An aspartate stands out on this face of the DUF3253 domain-containing protein from an unclassified Salinisphaera: a charged loop residue beside helices rich in alanine. The binder is a nanobody, numbered sequentially along its chain. Every structure and every effect on binding described here is inferred by computation, and none has been observed.

Target sequence: MSRLEDADPIIAAIRRLTGSRGPDRTCCPSEVARRVAADDWRSAMSAVRAAAVTLACRGEIDICRGGLTLDPEAPLRGPIRLRRRGC

Starting nanobody: QVQLVESGGGLVQAGGSLRLSCAASGITSSIKTMGWYRQAPGKERELVAGIYTGFGLTYYADSVKGRFTISRDNAKNTVYLQMNSLKPEDTAVYYCAAGRGNIVSFDYWGQGTQVTVSS

Computed backbone of the complex, before any changes:
């Protein structure tokens, strides 16, 4: 059973998108931002990245760049990708 | 350094409507989220609705979806909760909250406003 105490709709959107892509495909944060903020997606990007860090620190997803898994507790500069962590 | 002032509570008949307001003052530039909690006697505080003030993404508890609407006026640092089709079980003290990060972790709280729904 997932921990559903997170009411934040951004966390829900990340879980849904990474879940549908599975552990072998990534998505970019802007795909999440567009789903939650539509035309205003750029203003949501910092919140999406923060939510992704939260999920990565909890072991639910990986944050990636160029095929490498990044440390979610380190500063994340530049483009990143999100991926469901395998079972 | 942030003060929240709620208004708009009161007594209303079941099926009626109320609109709550929450004005934020002080050092408000760091506020990214605002929301409403409620607490009925003998119950724990419940998050009712929240909003990311910068891009308008909202959250609603299942118990109020379709009946309550949160909205914002960023020029006035104010959020509103429109409460329609009110039920006696909506009776509670409603608290405004504001935060710097997300809608489930708030840093500032108002003193609350009573909403009473009679049958």
């Amino acid at each position: 059973m997932s921990r559903l105490e997170d009411a934040d709709p951004i966390i829900a959107a990340i879980r849904r998108l990474t879940g549908s892509r599975g552990p072998d495909r990534t998505c970019c944060p802007s795909e999440v931002a567009r789903r939650v903020a539509a035309d205003d997606w750029r203003s949501a990007m910092s919140a999406v990245r923060a939510a992704a860090v939260t999920l990565a620190c909890r072991g639910e997803i990986d944050i990636c760049r160029g095929g490498l898994t990044l440390d979610p507790e380190a500063p994340l500069r530049g483009p990143i990708r999100l991926r469901r962590r395998g079972c | 350094q942030v003060q929240l002032v709620e208004s708009g509570g009161g007594l209303v008949q079941a099926g009626g409507s109320l609109r709550l307001s929450c004005a934020a003052s002080g050092i408000t530039s760091s506020i990214k989220t605002m929301g409403w909690y409620r607490q009925a006697p003998g119950k724990e505080r419940e998050l009712v609705a929240g909003i990311y003030t910068g891009f308008g993404l909202t959250y609603y508890a299942d118990s109020v979806k379709g009946r309550f609407t949160i909205s914002r006026d960023n020029a006035k640092n104010t959020v509103y909760l429109q409460m329609n089709s009110l039920k006696p079980e909506d009776t509670a003290v409603y608290y405004c909250a504001a935060g710097r990060g997300n809608i489930v972790s708030f840093d500032y709280w108002g003193q609350g406003t009573q909403v009473t729904v009679s049958s």

The aspartate is the target's D8, and it forms a hydrogen bond with Y52 in the nanobody's CDR2 loop. From the same loop, F55 lies against target I10, A37, S43, A44 and A47, L57 covers P9, I10 and V36, and Y59 meets A7. In CDR3, I103 rests on D8 and P9. This design is the first running best, and all edits are to the nanobody.

## Round 1: Larger rings

What happens when CDR2 takes F55W and T58F?

Prediction: The modelled interaction gets much weaker, and the start remains the running best.

The variant has no reliable placement on the target. F55 fits among I10 and the small side chains of A37, S43, A44 and A47, where tryptophan may be too bulky. T58 only grazes target P9, but a ring there could also disturb the loop.

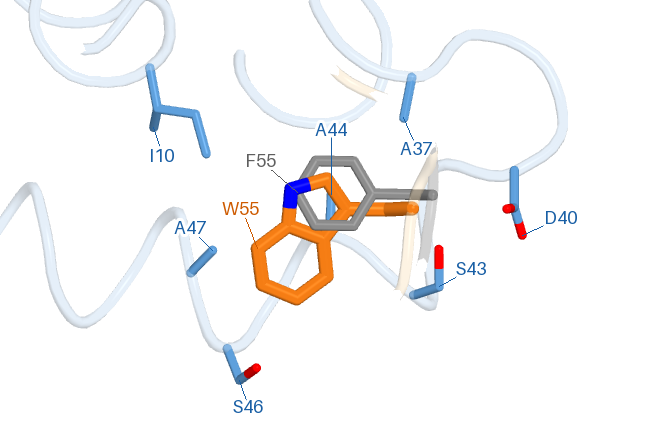
F55W overlaid on the earlier pose near I10, A37 and A44, with the old side chain gray, the new one orange and target residues blue. The close-ups each come from a single predicted structure, whose polar contacts are dashed; the text counts only contacts that most of the models share.

## Round 2: Aliphatic side chains

How does CDR2 respond to Y52A, F55L and T58I?

Prediction: Predicted affinity is far lower, so the edits are dropped.

Alanine cannot reproduce Y52's hydrogen bond to target D8 and has little surface to offer I10 and A47. Leucine replaces the broad ring of F55, while isoleucine alters a peripheral position. No dependable complex emerges, and the three effects cannot be separated.

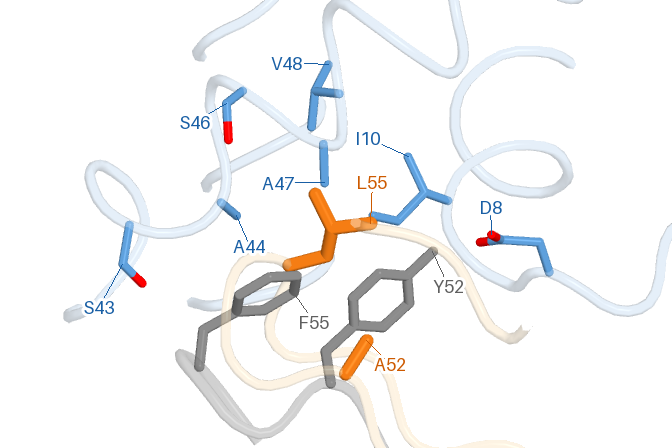
F55L and Y52A superimposed on the earlier pose by target D8, I10 and A47.

## Round 3: Both loops

What follows from F55S and Y59F in CDR2, with I103N in CDR3?

Prediction: The combination is predicted to be strongly deleterious, and the start stays.

Serine and asparagine put polar groups where F55 covers the patch around target I10 and where I103 meets D8 and P9. Y59, next to A7, loses its hydroxyl. Reduced nonpolar contact is a plausible cause, though the model cannot place this variant with confidence.

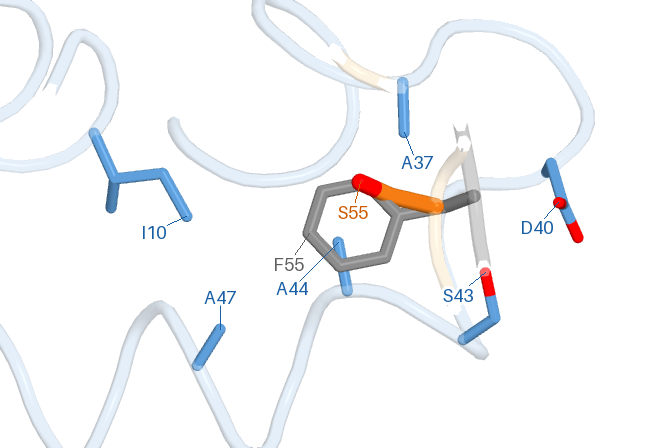
F55S laid over the earlier pose among target I10, A37, S43 and A47.

## Round 4: Moving bulk

What if CDR2 receives Y52A, G54V and L57F?

Prediction: The modelled interaction weakens sharply, and nothing is kept.

The binding geometry again becomes uncertain. Y52A removes the hydrogen bond to target D8, and valine restricts the backbone at a glycine that skims D40 and S43. Phenylalanine may also fit poorly where leucine nestles against P9, I10 and V36.

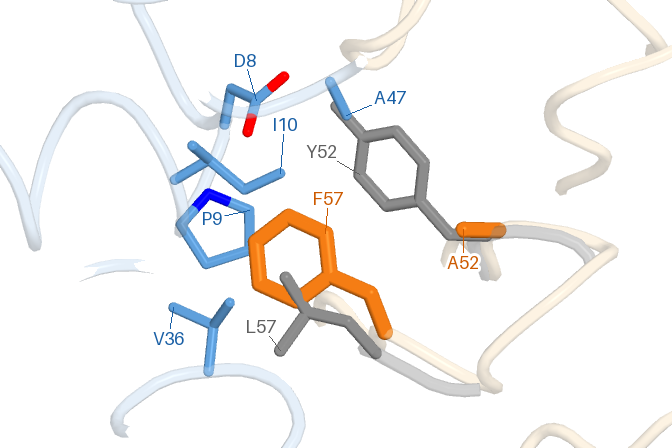
L57F and Y52A overlaid on the earlier pose beside target D8, P9, I10 and V36.

## Round 5: Longer side chains

Where do N102E and V104I in CDR3 take the design?

Prediction: Predicted affinity is higher, and this variant becomes the running best.

N102 only brushes target D8, whereas E102 hydrogen-bonds to S46 and lies against A50. V104 hardly reaches A7 and D8, but I104 contacts L4 and D8 and makes a backbone hydrogen bond to D8. The binder's I103 gains A50 and A51, and its F106 gains L4. Together the longer side chains seem to seat CDR3 more fully.

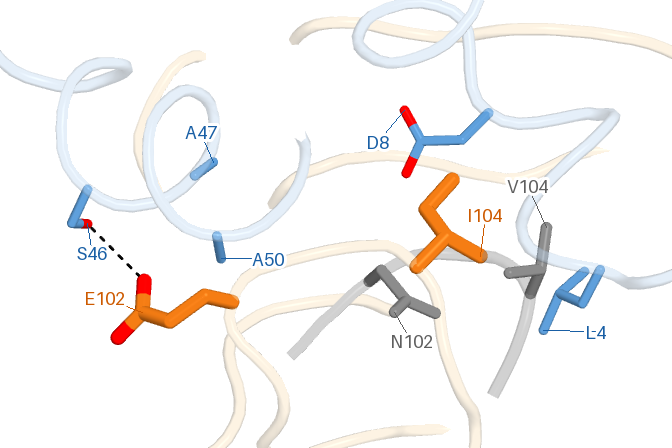
V104I and N102E near target L4, D8, S46 and A50, with the old binder laid onto the new pose.

## Round 6: A ring and an amide

How does the design fare with L57F in CDR2 and I103N in CDR3?

Prediction: Much lower affinity is predicted, leaving the round 5 design in place.

I103 now spans target E5, A50, A51 and T54, a largely nonpolar contact that an amide may suit poorly. L57F again changes the shape presented to P9, I10 and V36. With no trustworthy pose, either edit could be responsible.

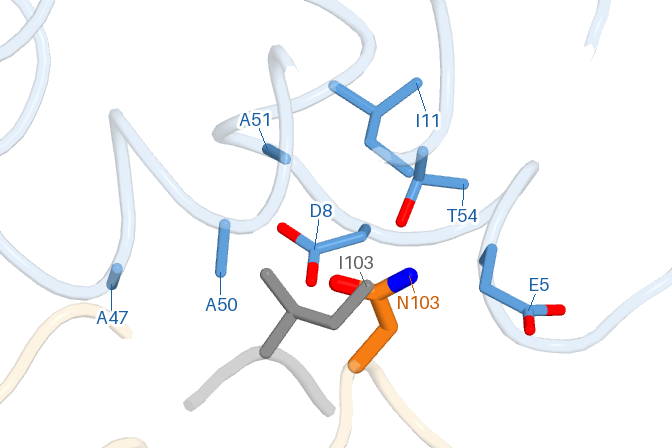
I103N superimposed on the earlier pose near target E5, A50, A51 and T54.

## Round 7: Positions 53, 54 and 103

What do T53V and G54K in CDR2 do alongside I103T in CDR3?

Prediction: The modelled interaction gets stronger, and all three edits enter the running best.

Position 53 makes no lasting target contact before or after. G54 only grazes D40, while K54 settles against S43. T103 keeps A50 but gives up E5, A51 and T54, and I104 loses its backbone hydrogen bond to D8. Lysine's positive charge may help near the acidic D40, but the contacts alone do not explain the gain.

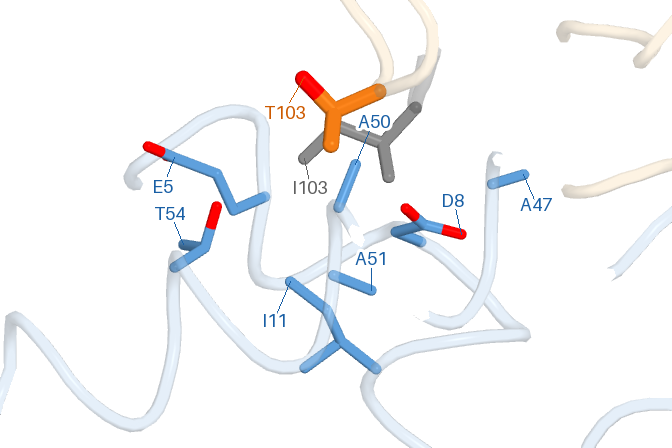
I103T beside target E5, A50, A51 and T54.

## Round 8: Relocating a lysine

What is the effect of K54Y with L57K in CDR2?

Prediction: Predicted affinity is far lower, and the round 7 design stands.

Y54 loses target S43 and only skims D40. K57 retains P9 but not I10 or V36, which suggests that a charged side chain suits this hydrophobic patch badly. F55 also loses I10 and A47, and T103 loses A50. New contacts from Y52 to P9, Y59 to A7 and I104 to E5 apparently fail to compensate.

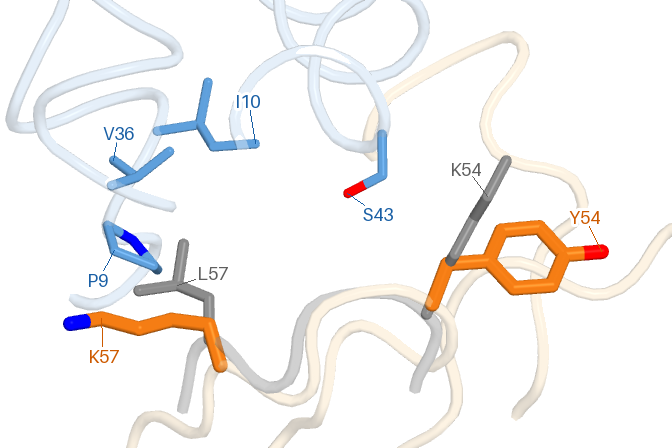
L57K and K54Y with target P9, I10, V36 and S43.

## Round 9: An isomer and an acid

What comes of I104L and S105D in CDR3?

Prediction: The pair is predicted to be highly deleterious and is discarded.

I104 sits against target L4 and D8, which leucine only brushes. S105 makes a glancing contact with L4, whereas D105 brings a negative charge close to E5, probably causing repulsion. T103 loses A50 and F106 loses L4, although framework Y37 gains L4, Y59 gains A7 and E102 gains A47.

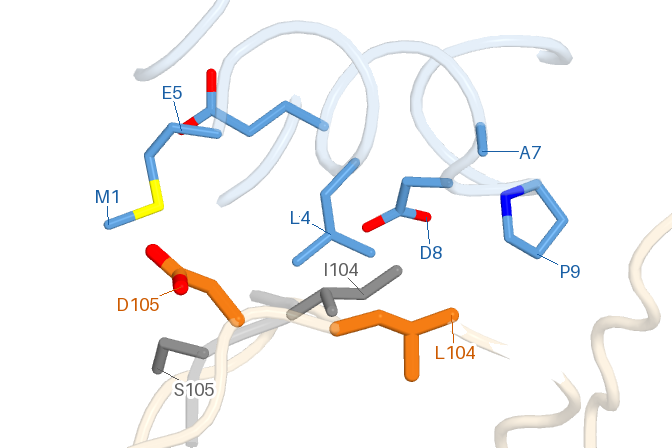
I104L and S105D near target L4, E5 and D8.

## Round 10: Exchanging hydrophobic residues

How do F55I and Y59M in CDR2 combine with I104F in CDR3?

Prediction: The set is predicted to be roughly neutral, so the round 7 design continues.

Of F55's partners, I55 keeps only target S43 and A44. F104 makes scant contact with L4 and D8, T103 loses A50 and F106 loses L4. However, flexible M59 spreads over A7, D8 and P9, where Y59 meets only P9, and E102 gains A47. Gains and losses may cancel.

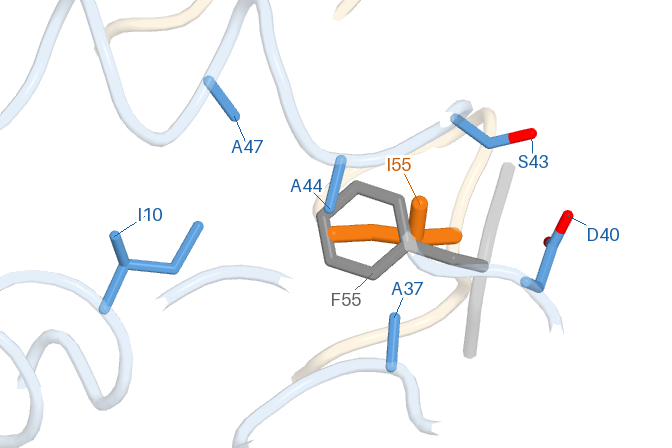
F55I among target I10, A37, S43, A44 and A47.

## Round 11: Two basic residues

What happens with G101K and F106R in CDR3?

Prediction: The modelled interaction gets much stronger, making this the new running best.

Neither G101 nor K101 holds a steady target contact. R106 lies against L4, as F106 does, presumably through its long aliphatic stem. Framework Y37 gains L4, while E102 loses its hydrogen bond to S46. These shifts hardly account for so large a change. Added positive charge may complement the target's acidic E5, D6 and D8, though no salt bridge appears and neither edit is tested alone.

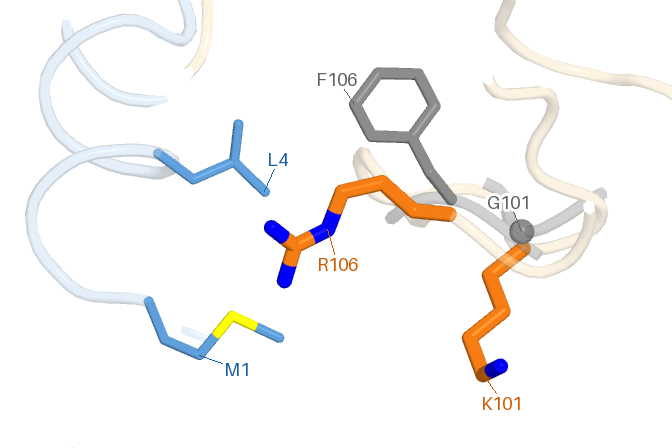
F106R and G101K with target M1 and L4.

## Round 12: Positions 57 and 102

What if L57F in CDR2 accompanies E102N, a return to the original CDR3 residue?

Prediction: Predicted affinity is much lower, and the round 11 design is retained.

The model finds no convincing arrangement. Asparagine is shorter than E102, which rests on target S46. Every variant containing F57 has fared badly, consistent with a poor fit at P9, I10 and V36, but each carries other edits too.

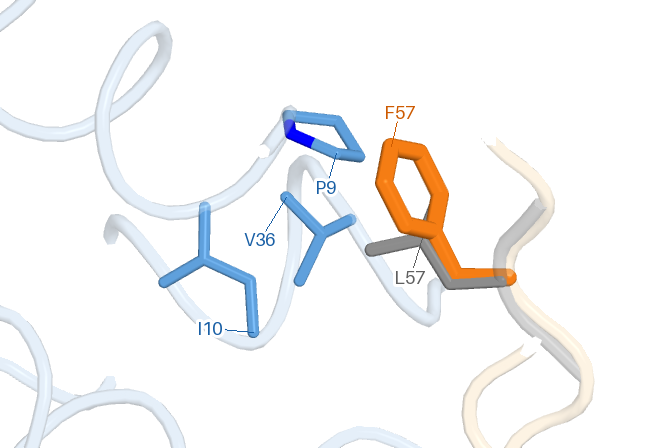
L57F overlaid on the earlier pose at target P9, I10 and V36.

## Round 13: Leucine and valine

Where do E102L and I104V in CDR3 lead?

Prediction: The modelled interaction becomes far weaker, so neither edit is carried forward.

Locally, little changes. L102 keeps target S46 and adds A47, and V104 still meets L4 and D8. Over in CDR2, however, K54 loses S43 and F55 loses A37. The nanobody may sit slightly differently, but the contacts do not fully explain the size of the loss.

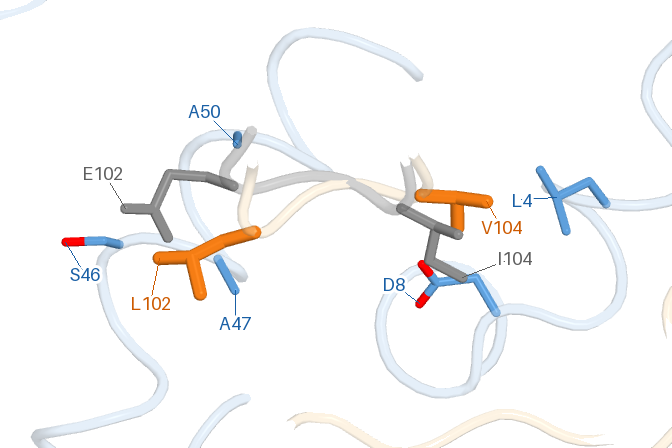
I104V and E102L near target L4, D8, S46 and A47.

## Round 14: Smaller polar residues

How does CDR2 take Y52N and T58S?

Prediction: The edits are predicted to be strongly deleterious, and the running best is unchanged.

No reliable pose remains. Asparagine can form hydrogen bonds, but it lacks the reach and ring with which Y52 engages target D8, I10 and A47. Since T58 only grazes P9 and serine is a conservative replacement, Y52N is the likelier cause.

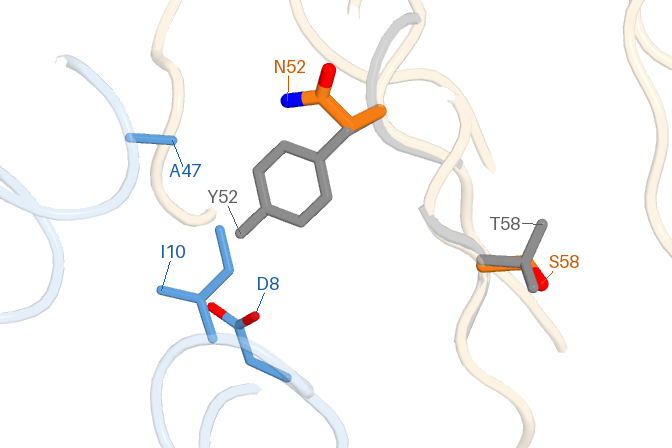
Y52N and T58S superimposed on the earlier pose by target D8, I10 and A47.

## Round 15: Glycine and phenylalanine

What results from E102G with I104F in CDR3?

Prediction: Far lower affinity is predicted, and the pair is set aside.

Glycine removes the side chain that meets target S46 and may loosen the loop, while a ring replaces I104 at L4 and D8. The complex cannot be modelled with confidence. F104 is part of the neutral set in round 10, so suspicion leans toward E102G, although the background differs.

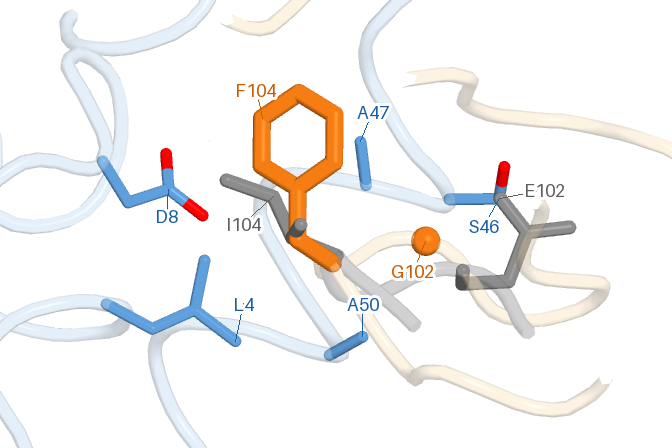
I104F and E102G beside target L4, D8 and S46.

## Round 16: Two arginines and a valine

What do Y59R in CDR2 and E102R and I104V in CDR3 bring?

Prediction: The modelled interaction gets much weaker, and the round 11 design holds.

Arginines replace Y59 at target P9 and E102 at S46, and valine shortens the side chain facing L4 and D8. The variant's position is too uncertain to assign new contacts. If positive charge helps, its placement probably matters.

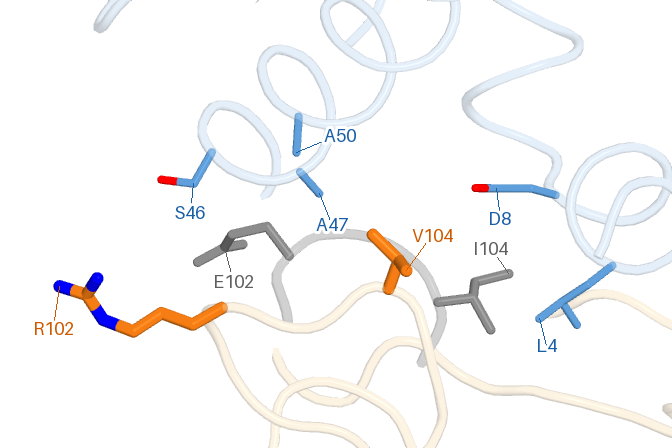
E102R and I104V laid over the earlier pose near target L4, D8 and S46.

## What the target wants

The overall best is the round 11 design, carrying T53V, G54K, G101K, N102E, I103T, V104I and F106R. Its interface is modelled with confidence, and its predicted affinity is far higher than that of the start.

Final nanobody: QVQLVESGGGLVQAGGSLRLSCAASGITSSIKTMGWYRQAPGKERELVAGIYVKFGLTYYADSVKGRFTISRDNAKNTVYLQMNSLKPEDTAVYYCAAGRKETISRDYWGQGTQVTVSS

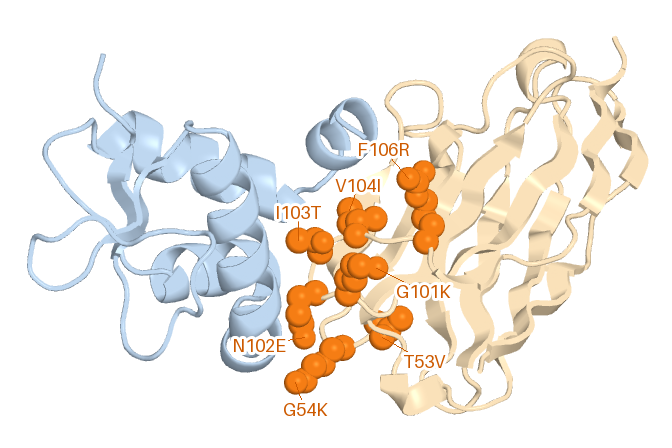
The whole final complex, with the target pale blue, the binder pale orange and side chains that differ from the start as orange spheres.

In CDR2, the predictions favor tyrosine at 52 to hydrogen-bond with target D8, and leucine at 57 to cover P9, I10 and V36. Phenylalanine at 55 spans I10 and the neighboring alanines, though isoleucine is tolerated in one combination. Lysine at 54 meets S43, and tyrosine at 59 meets P9, with methionine a possible alternative.

In CDR3, they favor glutamate at 102 against target S46, threonine at 103 against A50, and isoleucine at 104 against L4 and D8. Basic residues at 101 and 106 are favored as a pair, with R106 joining framework Y37 and L47 around target L4.

Because edits always come in groups, the cautions are inferences too. The predictions argue against shrinking Y52, putting tryptophan, leucine or serine at 55, placing a ring or a charge at 57, replacing E102, using asparagine at 103, and bringing an acid at 105 close to the target's E5.